Substitutions in a minibinder against a bacterial DUF4325 domain-containing protein

Target sequence: MDSIMIKVATDFSPFPGSRYMSEGKHSGEEFRNNLLAPAFKKALEENKKVIVNLDGTAGYGTSFLEEIFGGLIRENNFDYTEVINRLEIISNEEDYLREDALEFIQDANEARNTDEATI

Starting binder sequence: GLSDEERAALLKAEFIRLMRELARLARESPPGYSVKNERNLPAQQELYDEWVAASARGEATVEELKDLVDRQRIAVDAAREGLERARAEERAQ

Structure prediction before any mutation:
């Protein structure tokens, strides 16, 4: 399976910022809207993986990471199974971020399922 | 409220404090984590020096200084989190 590679440090910013564009430069919202969500849309259309490389930045705030990964479910309404099956995360400098990212996606999916429940 | 000059002075002081903290974190971190923090020190200093130069030409704003200080604070917080996770891992073993 071919892949679409995004390296945050070179394709976006070596200095990621806050959650929302309204808070400042290089926000999670900006990255997700301009790079990550379009890459997932293309990956779904072309049956590709999306590789997100987190190495090389000054570091990440929790809100930035939740916005870019959880936001794929919450804001862009991507299918959870498709996101999990296609997303690969490289984070050698901060290896715990891979697990954190998967938790954000899972939590966003659980929240969406709760809101969509019919009883 | 504070004038632009007063806000800039406070933000410059905060930048200096954050640089000192990042330097301390670099010294206290395990080798893998310290490499990232050592890379970040000159990178953050360069952003600040560029702002100072632009400000001397009347080409920079306090809002731009606030934005770079905010992103530096994120980086310092991330470095601190990384050290805390490394210490927690050592305790679990």
């Amino acid at each position: 399976m071919d892949s679409i590679m995004i390296k945050v440090a070179t394709d976006f910013s070596p200095f990621p910022g806050s959650r929302y564009m309204s808070e400042g430069k290089h926000s999670g919202e900006e990255f997700r809207n301009n790079l990550l969500a379009p890459a997932f849309k293309k990956a779904l259309e072309e049956n590709k993986k999306v590789i997100v490389n987190l190495d090389g930045t000054a570091g990440y705030g929790t809100s930035f990471l939740e916005e870019i990964f959880g936001g794929l479910i919450r804001e862009n309404n991507f299918d959870y199974t498709e996101v999990i099956n296609r997303l690969e995360i490289i984070s050698n400098e901060e290896d715990y971020l891979r697990e954190d990212a998967l938790e954000f996606i899972q939590d966003a999916n659980e929240a969406r399922n709760t809101d969509e429940a019919t009883i | 409220g504070l004038s632009d000059e007063e806000r800039a002075a406070l933000l410059k002081a905060e930048f200096i404090r954050l640089m000192r903290e990042l330097a301390r974190l670099a010294r206290e971190s395990p080798p893998g984590y310290s490499v990232k923090n050592e890379r970040n020190l000159p990178a953050q200093q360069e952003l600040y020096d560029e702002w100072v130069a632009a400000s001397a030409r009347g080409e920079a704003t306090v809002e731009e200084l606030k934005d770079l200080v905010d992103r530096q604070r994120i980086a310092v917080d991330a470095a601190r989190e990384g050290l805390e996770r490394a210490r927690a891992e050592e305790r679990a073993q």

All structures and binding effects described here are computed, and none is measured.

1. There is reason to expect that L47F makes binding much weaker than in the starting design, our first reference. Binder L47, on helix 2, rests against target F15, and the phenylalanine variant has no reliable bound model. Both side chains are hydrophobic, so the rigid ring may simply fit this spot poorly.

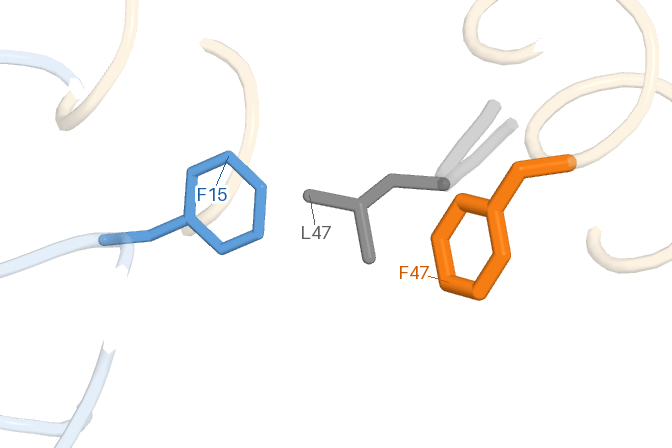
L47F beside target F15, overlaid on the reference pose, with the old side chain gray, the new one orange and the target blue. In every panel, a dashed line is a polar contact in that particular model; only those that persist from model to model count as bonds in the text.

2. G32P, Q44F and E64D leave the design a stronger predicted binder. On helix 2, P32 brushes target N92 and E93, while F44 keeps the glutamine's contact with target F15 and adds A58. On helix 3, D64 gains a salt bridge to target K25. These gains plausibly outweigh the loss of hydrogen bonds from binder K36 and D67 and of a contact from R71, though no single substitution can take the credit. This variant becomes the reference.

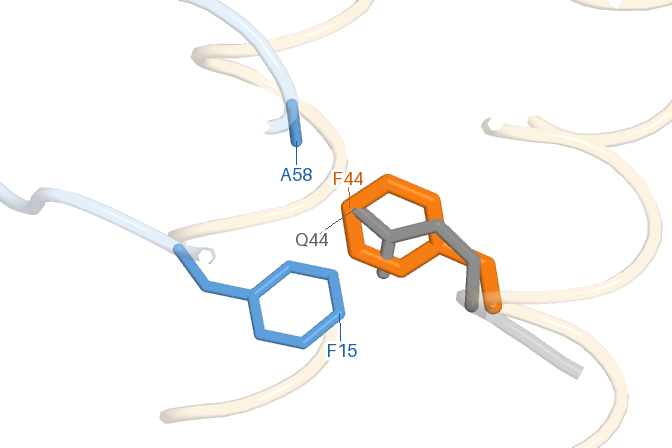
Q44F with target F15 and A58.

3. For K36I, R39M and E81Q, the predicted binding outlook is strongly negative. On helix 2, binder K36 and R39 form salt bridges with target E94 and E93, respectively, and R39 also hydrogen-bonds to the target's T57 backbone. Binder E81 only grazes target Y96. The variant finds no convincing placement, probably because hydrophobic side chains cannot pair with this acidic loop.

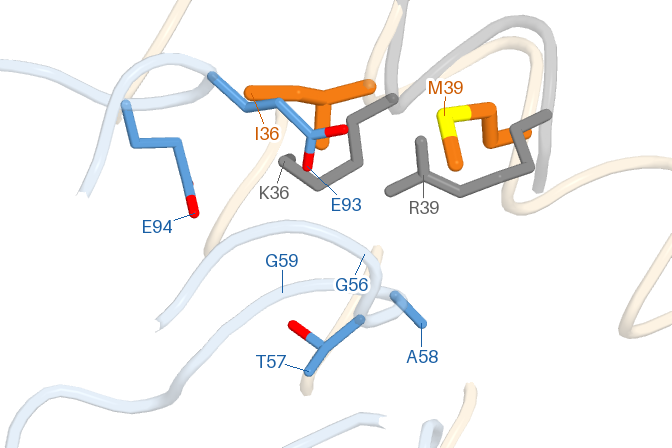
K36I and R39M overlaid on the reference pose, near target T57, A58, E93 and E94.

4. G82A is expected to make binding much weaker. The backbone of binder G82, on helix 3, hydrogen-bonds to target Y96, and with alanine the complex is no longer modelled reliably. A methyl group might disturb that close approach, but the contacts do not establish why the penalty is so large.

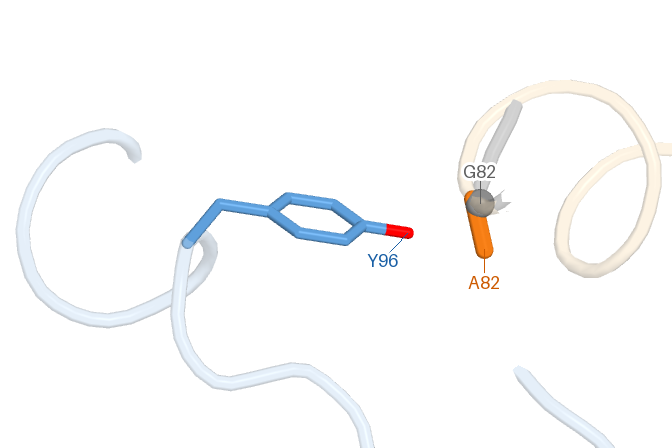
G82A overlaid on the reference pose, beside target Y96.

5. K36I, R39K, D67Y and I74Y leave a far weaker predicted binder. The K36 salt bridge to target E94 cannot survive, and lysine at 39 keeps the charge with less reach than arginine. On helix 3, bulky rings replace D67, lightly touching target K25, and I74, which lies against target G17 and Y60. With no dependable model of the complex, these effects cannot be separated.

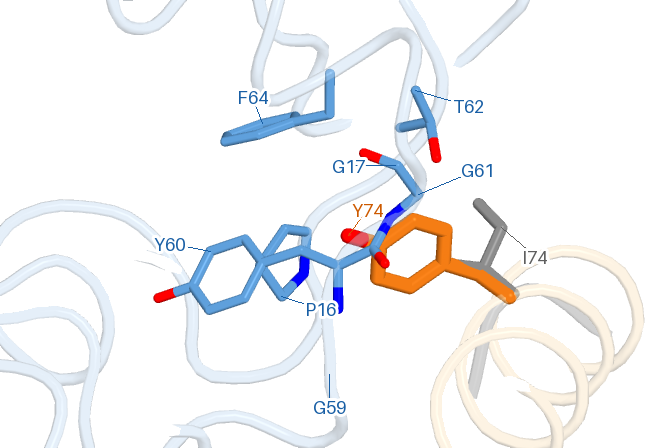
I74Y overlaid on the reference pose, near target P16, G17, G59 and Y60.

6. The computed outlook for K36R, R39K, A78F and R85F is strongly negative. Binder positions 36 and 39 stay positive, yet no clear binding mode emerges. On helix 3, a ring replaces the small A78 against target G59, and another replaces R85, which contacts target Y96 and pairs with D100. Crowding and the lost charge pair are both plausible causes.

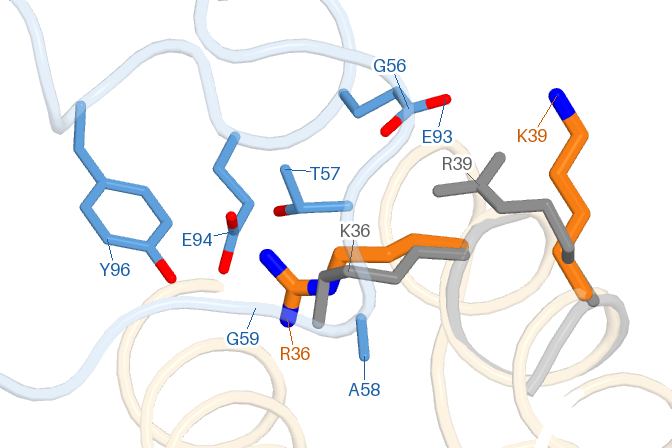
K36R and R39K overlaid on the reference pose, near target T57, A58, E93 and E94.

7. There is reason to expect that R39Y makes binding much weaker. This substitution alone leaves the binder without a trustworthy placement. Arginine lies against target G56, hydrogen-bonds to the T57 backbone and pairs with E93. Its long arm and charged tip seem to serve all three at once, which a neutral ring cannot do.

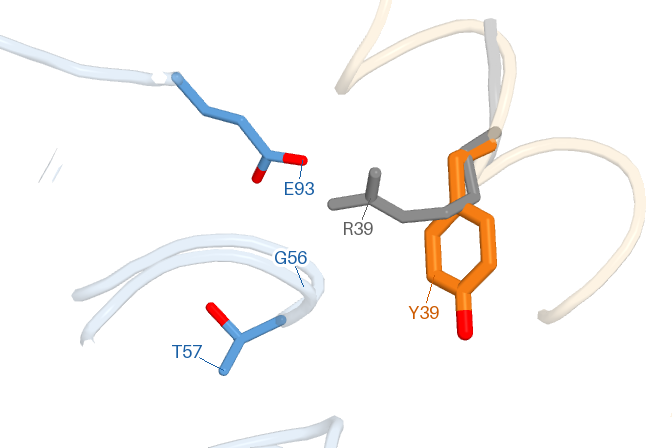
R39Y overlaid on the reference pose, with target G56, T57 and E93.

8. A78S leaves the design a stronger predicted binder. Serine preserves alanine's contact with target G59 and adds a hydrogen bond to target E94, suggesting that a small hydroxyl suits this site. Elsewhere, binder Y33 gains a hydrogen bond to target D95, while binder A43 loses contact with target F15. The reference now includes S78.

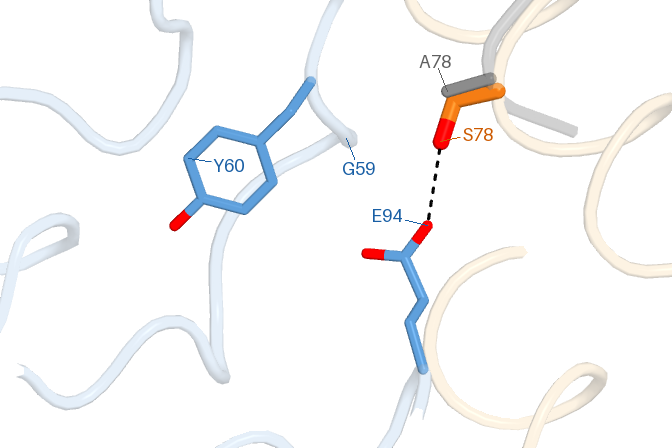
A78S with target G59, Y60 and E94.

9. For Y33F, K36E, R71I and R85N, the predicted outlook is strongly negative. F33 lacks the hydroxyl that can bond to target D95, and E36 brings a negative charge toward target E94. I71 cannot reproduce arginine's hydrogen bond to the target's K25 backbone, and N85 cannot form a salt bridge with target D100. These combined polar losses probably explain why no reliable complex appears.

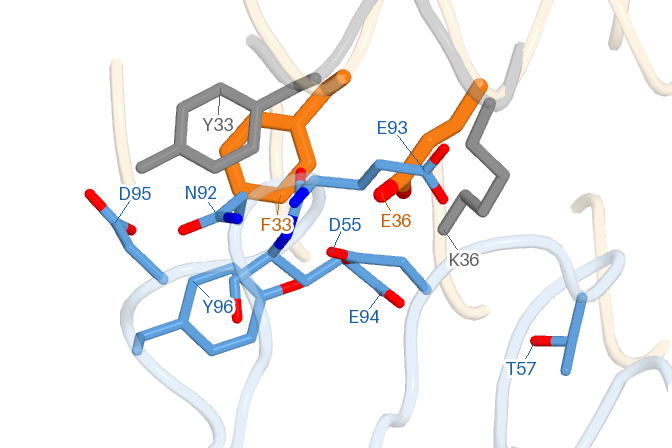
K36E and Y33F overlaid on the reference pose, near target E93, E94, D95 and Y96.

10. K12R, Y33M and D70M are expected to make binding neither stronger nor weaker. Binder position 12, on helix 1, stays clear of the target. M33 trades tyrosine's contacts with target E94, D95 and Y96 for a backbone-to-backbone hydrogen bond with E93, and M70 skims target S18 and E23. Binder A43 regains target F15 while binder E81 loses target Y96. Gains and losses appear to cancel, and the reference stands.

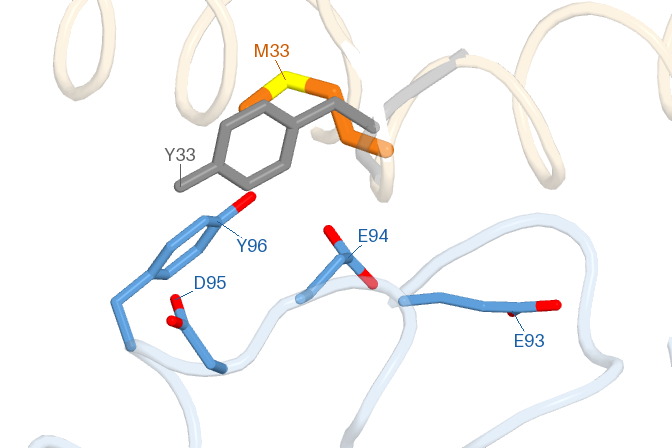
Y33M with target E93, E94, D95 and Y96.

11. K36R, N40S, A75V and R85E leave a far weaker predicted binder, with no credible bound arrangement. Binder N40 and A75 both sit against target A58, and N40 hydrogen-bonds to its backbone. Serine may be too short for that bond and valine too bulky for its spot. R36 keeps its charge, but E85 would repel target D100, the former salt-bridge partner.

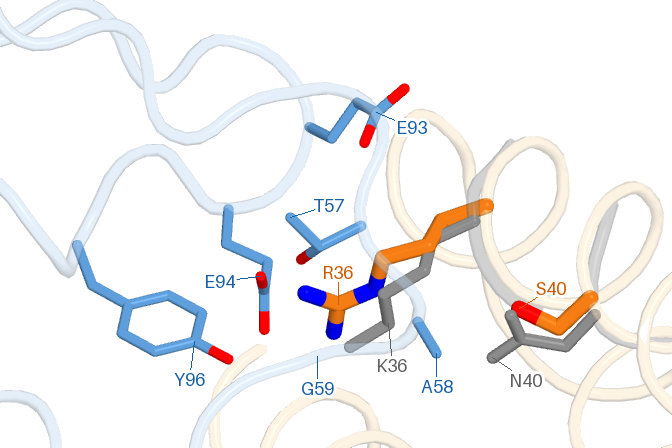
K36R and N40S overlaid on the reference pose, near target A58, E93 and E94.

12. The computed outlook for V35E, F44Y, L47K and A75S is roughly neutral. E35 places like charge near target E93, and Y44 loosens the contact with target F15 and A58. K47 still lies against target F15, presumably through its flexible carbon chain. S75 hydrogen-bonds to the target's A58 backbone, and binder R71 gains bonds to the backbone of target P16 and G59. These may offset the drawbacks, and the reference is unchanged.

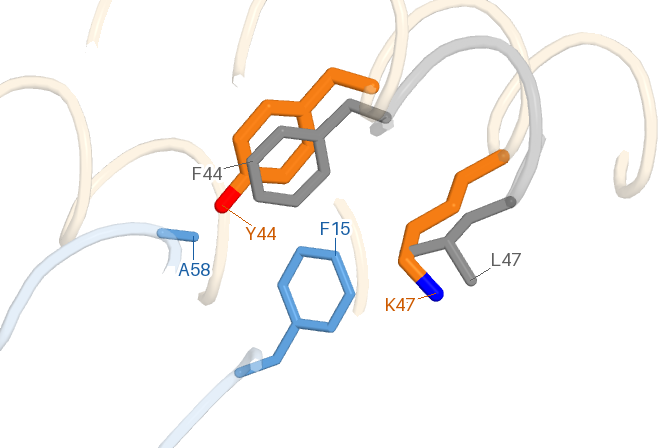
F44Y and L47K with target F15 and A58.

13. There is reason to expect that I16D, Y33M, E46Q and D70M make binding stronger. As in variant 10, M33 bonds through its backbone to target E93, M70 lightly touches the target around S18 and E23, and binder A43 regains target F15 while E81 loses target Y96. This time, binder D64 and D67 also recover a salt bridge and a hydrogen bond with target K25. That may help, but D16 and Q46 make no steady target contact, so the source of the gain is uncertain. All four substitutions enter the reference.

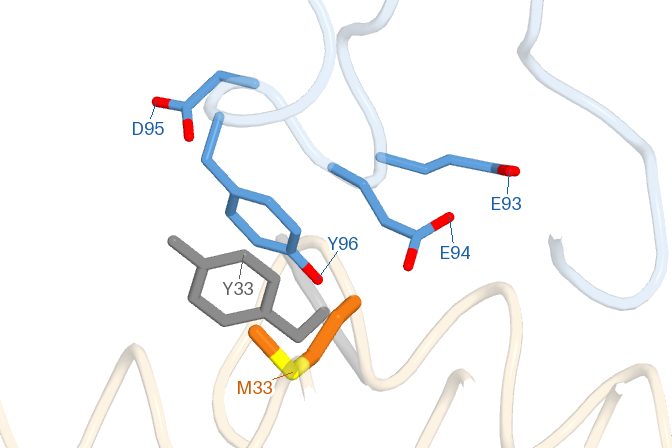
Y33M with target E93, E94, D95 and Y96.

14. R17E leaves an about equally good predicted binder. Neither side chain at this helix 1 position makes lasting contact with the target, which probably explains why reversing the charge matters so little. The reference keeps R17.

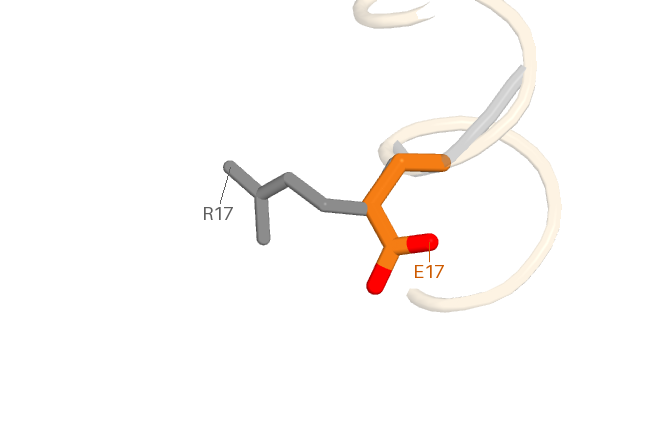
R17E, with no target residue close enough to be drawn.

15. For V35F, R39A and S78M, the predicted outlook is strongly negative. F35 loses valine's slight contact with target E93, and A39 gives up all of arginine's interactions. M78 lies against target G59, Y60 and E94 but lacks serine's hydrogen bonds to the latter two. The binder shifts, and its P32 leaves target E93. Extra hydrophobic contact apparently cannot replace these polar anchors.

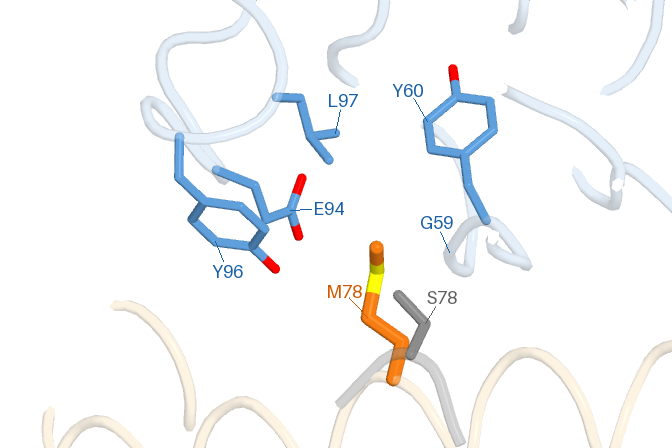
S78M with target G59, Y60 and E94.

16. V35I, L47V, R71A and G82M are expected to make binding weaker. Binder R71 spans target F15, P16 and G17 and hydrogen-bonds to H26, whereas alanine just reaches F15. Binder A43 and D67 lose interactions too, and I35 has no steady contact, although V47 stays on target F15. M82 settles against target E94 and Y96, so size alone seems not to explain variant 4. Shortening R71 is a plausible, unproven cause of the decline.

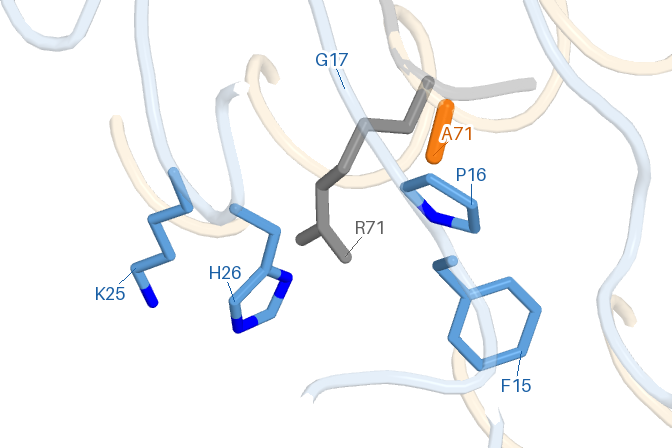
R71A with target F15, P16, G17 and H26.

17. I74N, A75E, S78N and R85W leave a far weaker predicted binder that cannot be placed with confidence. All four lie on the binding face of helix 3. Polar or larger side chains replace close contacts with target G17, A58 and G59, and tryptophan cannot keep the salt bridge to target D100. Crowding may well add to that loss.

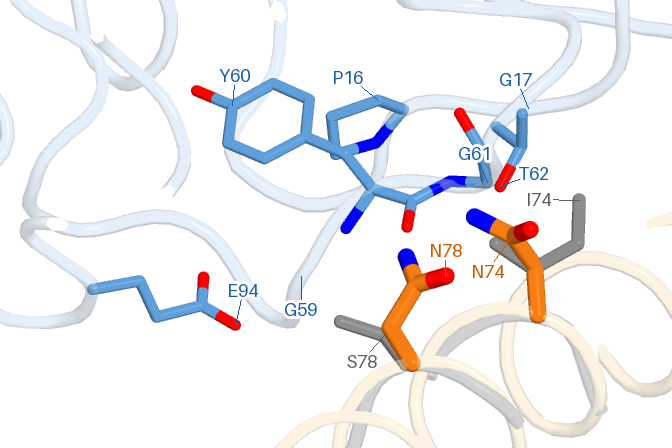
I74N and S78N overlaid on the reference pose, near target G17, G59, Y60 and E94.

18. The computed outlook for A43G, R71A and R85Q is negative. G43 loses target F15, while A71 keeps only F15 from arginine's set of partners. Q85 still rests on target Y96 but no longer pairs with D100. At target K25, binder D67 takes over the salt bridge from D64 and loses its own hydrogen bond. The cost probably reflects several of these losses.

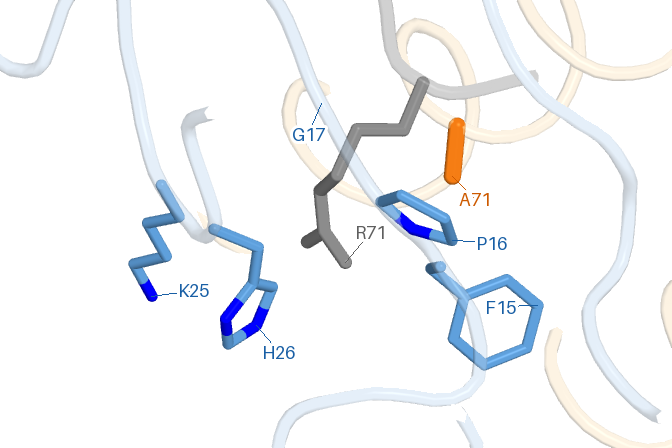
R71A with target F15, P16, G17 and H26.

19. There is reason to expect that V35I, K36E and A43L make binding much weaker. Binder V35 is only marginally in contact with target E93, but E36 again sets like charge against target E94, and leucine may crowd target F15 where alanine fits. No reliable complex is obtained.

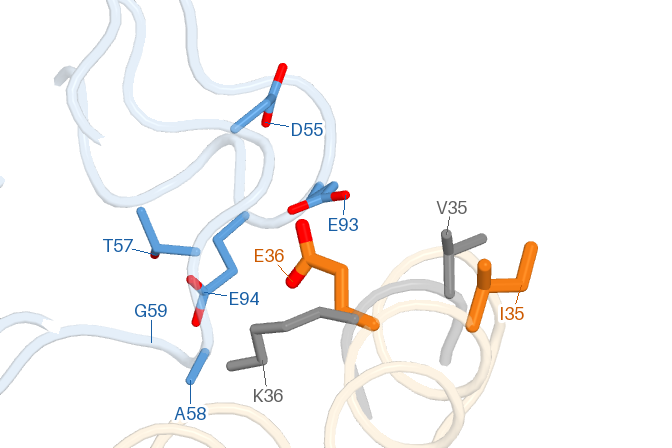
K36E and V35I overlaid on the reference pose, near target A58, E93 and E94.

The best design is variant 13, predicted to bind far better than the start. It carries I16D, G32P, Y33M, Q44F, E46Q, E64D, D70M and A78S, and its interface is modelled with confidence.

Final binder sequence: GLSDEERAALLKAEFDRLMRELARLARESPPPMSVKNERNLPAFQQLYDEWVAASARGEATVEDLKDLVMRQRIAVDSAREGLERARAEERAQ

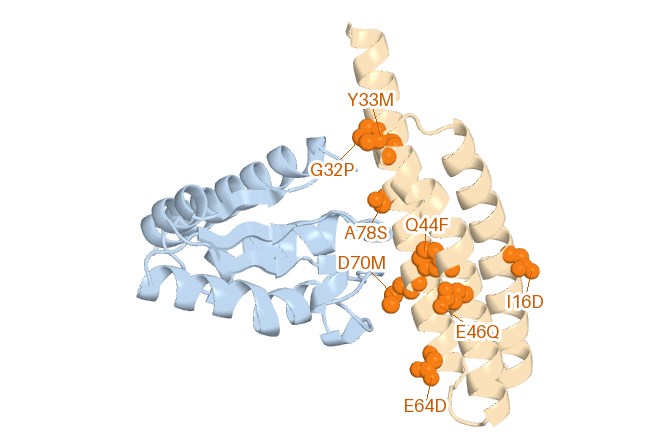
The whole final complex, with the target pale blue, the binder pale orange and side chains that differ from the start as orange spheres.

The predictions favor positive binder side chains facing the target's acidic residues: R39 at E93, K36 at E94 and R85 at D100. The evidence is clearest for R39, the only one of these substituted alone. Around target F15, they favor compact hydrophobic packing from binder A43, F44 and L47, with the long R71 reaching along the same loop. Binder D64 and D67 supply acidic partners for target K25.

Against target A58 and G59, the models prefer the hydrogen bond from binder N40 and small residues at 75 and 78, especially serine at 78. Binder P32 and the backbone of M33 hold target E93, and I74 covers target G17. The predictions argue against phenylalanine at binder position 47, alanine at 82 and tyrosine at 39. More tentatively, since these changes come in groups, they also disfavor acidic residues facing the target's acidic patch, shortening R71, and added bulk at 43, 74, 75 or 78.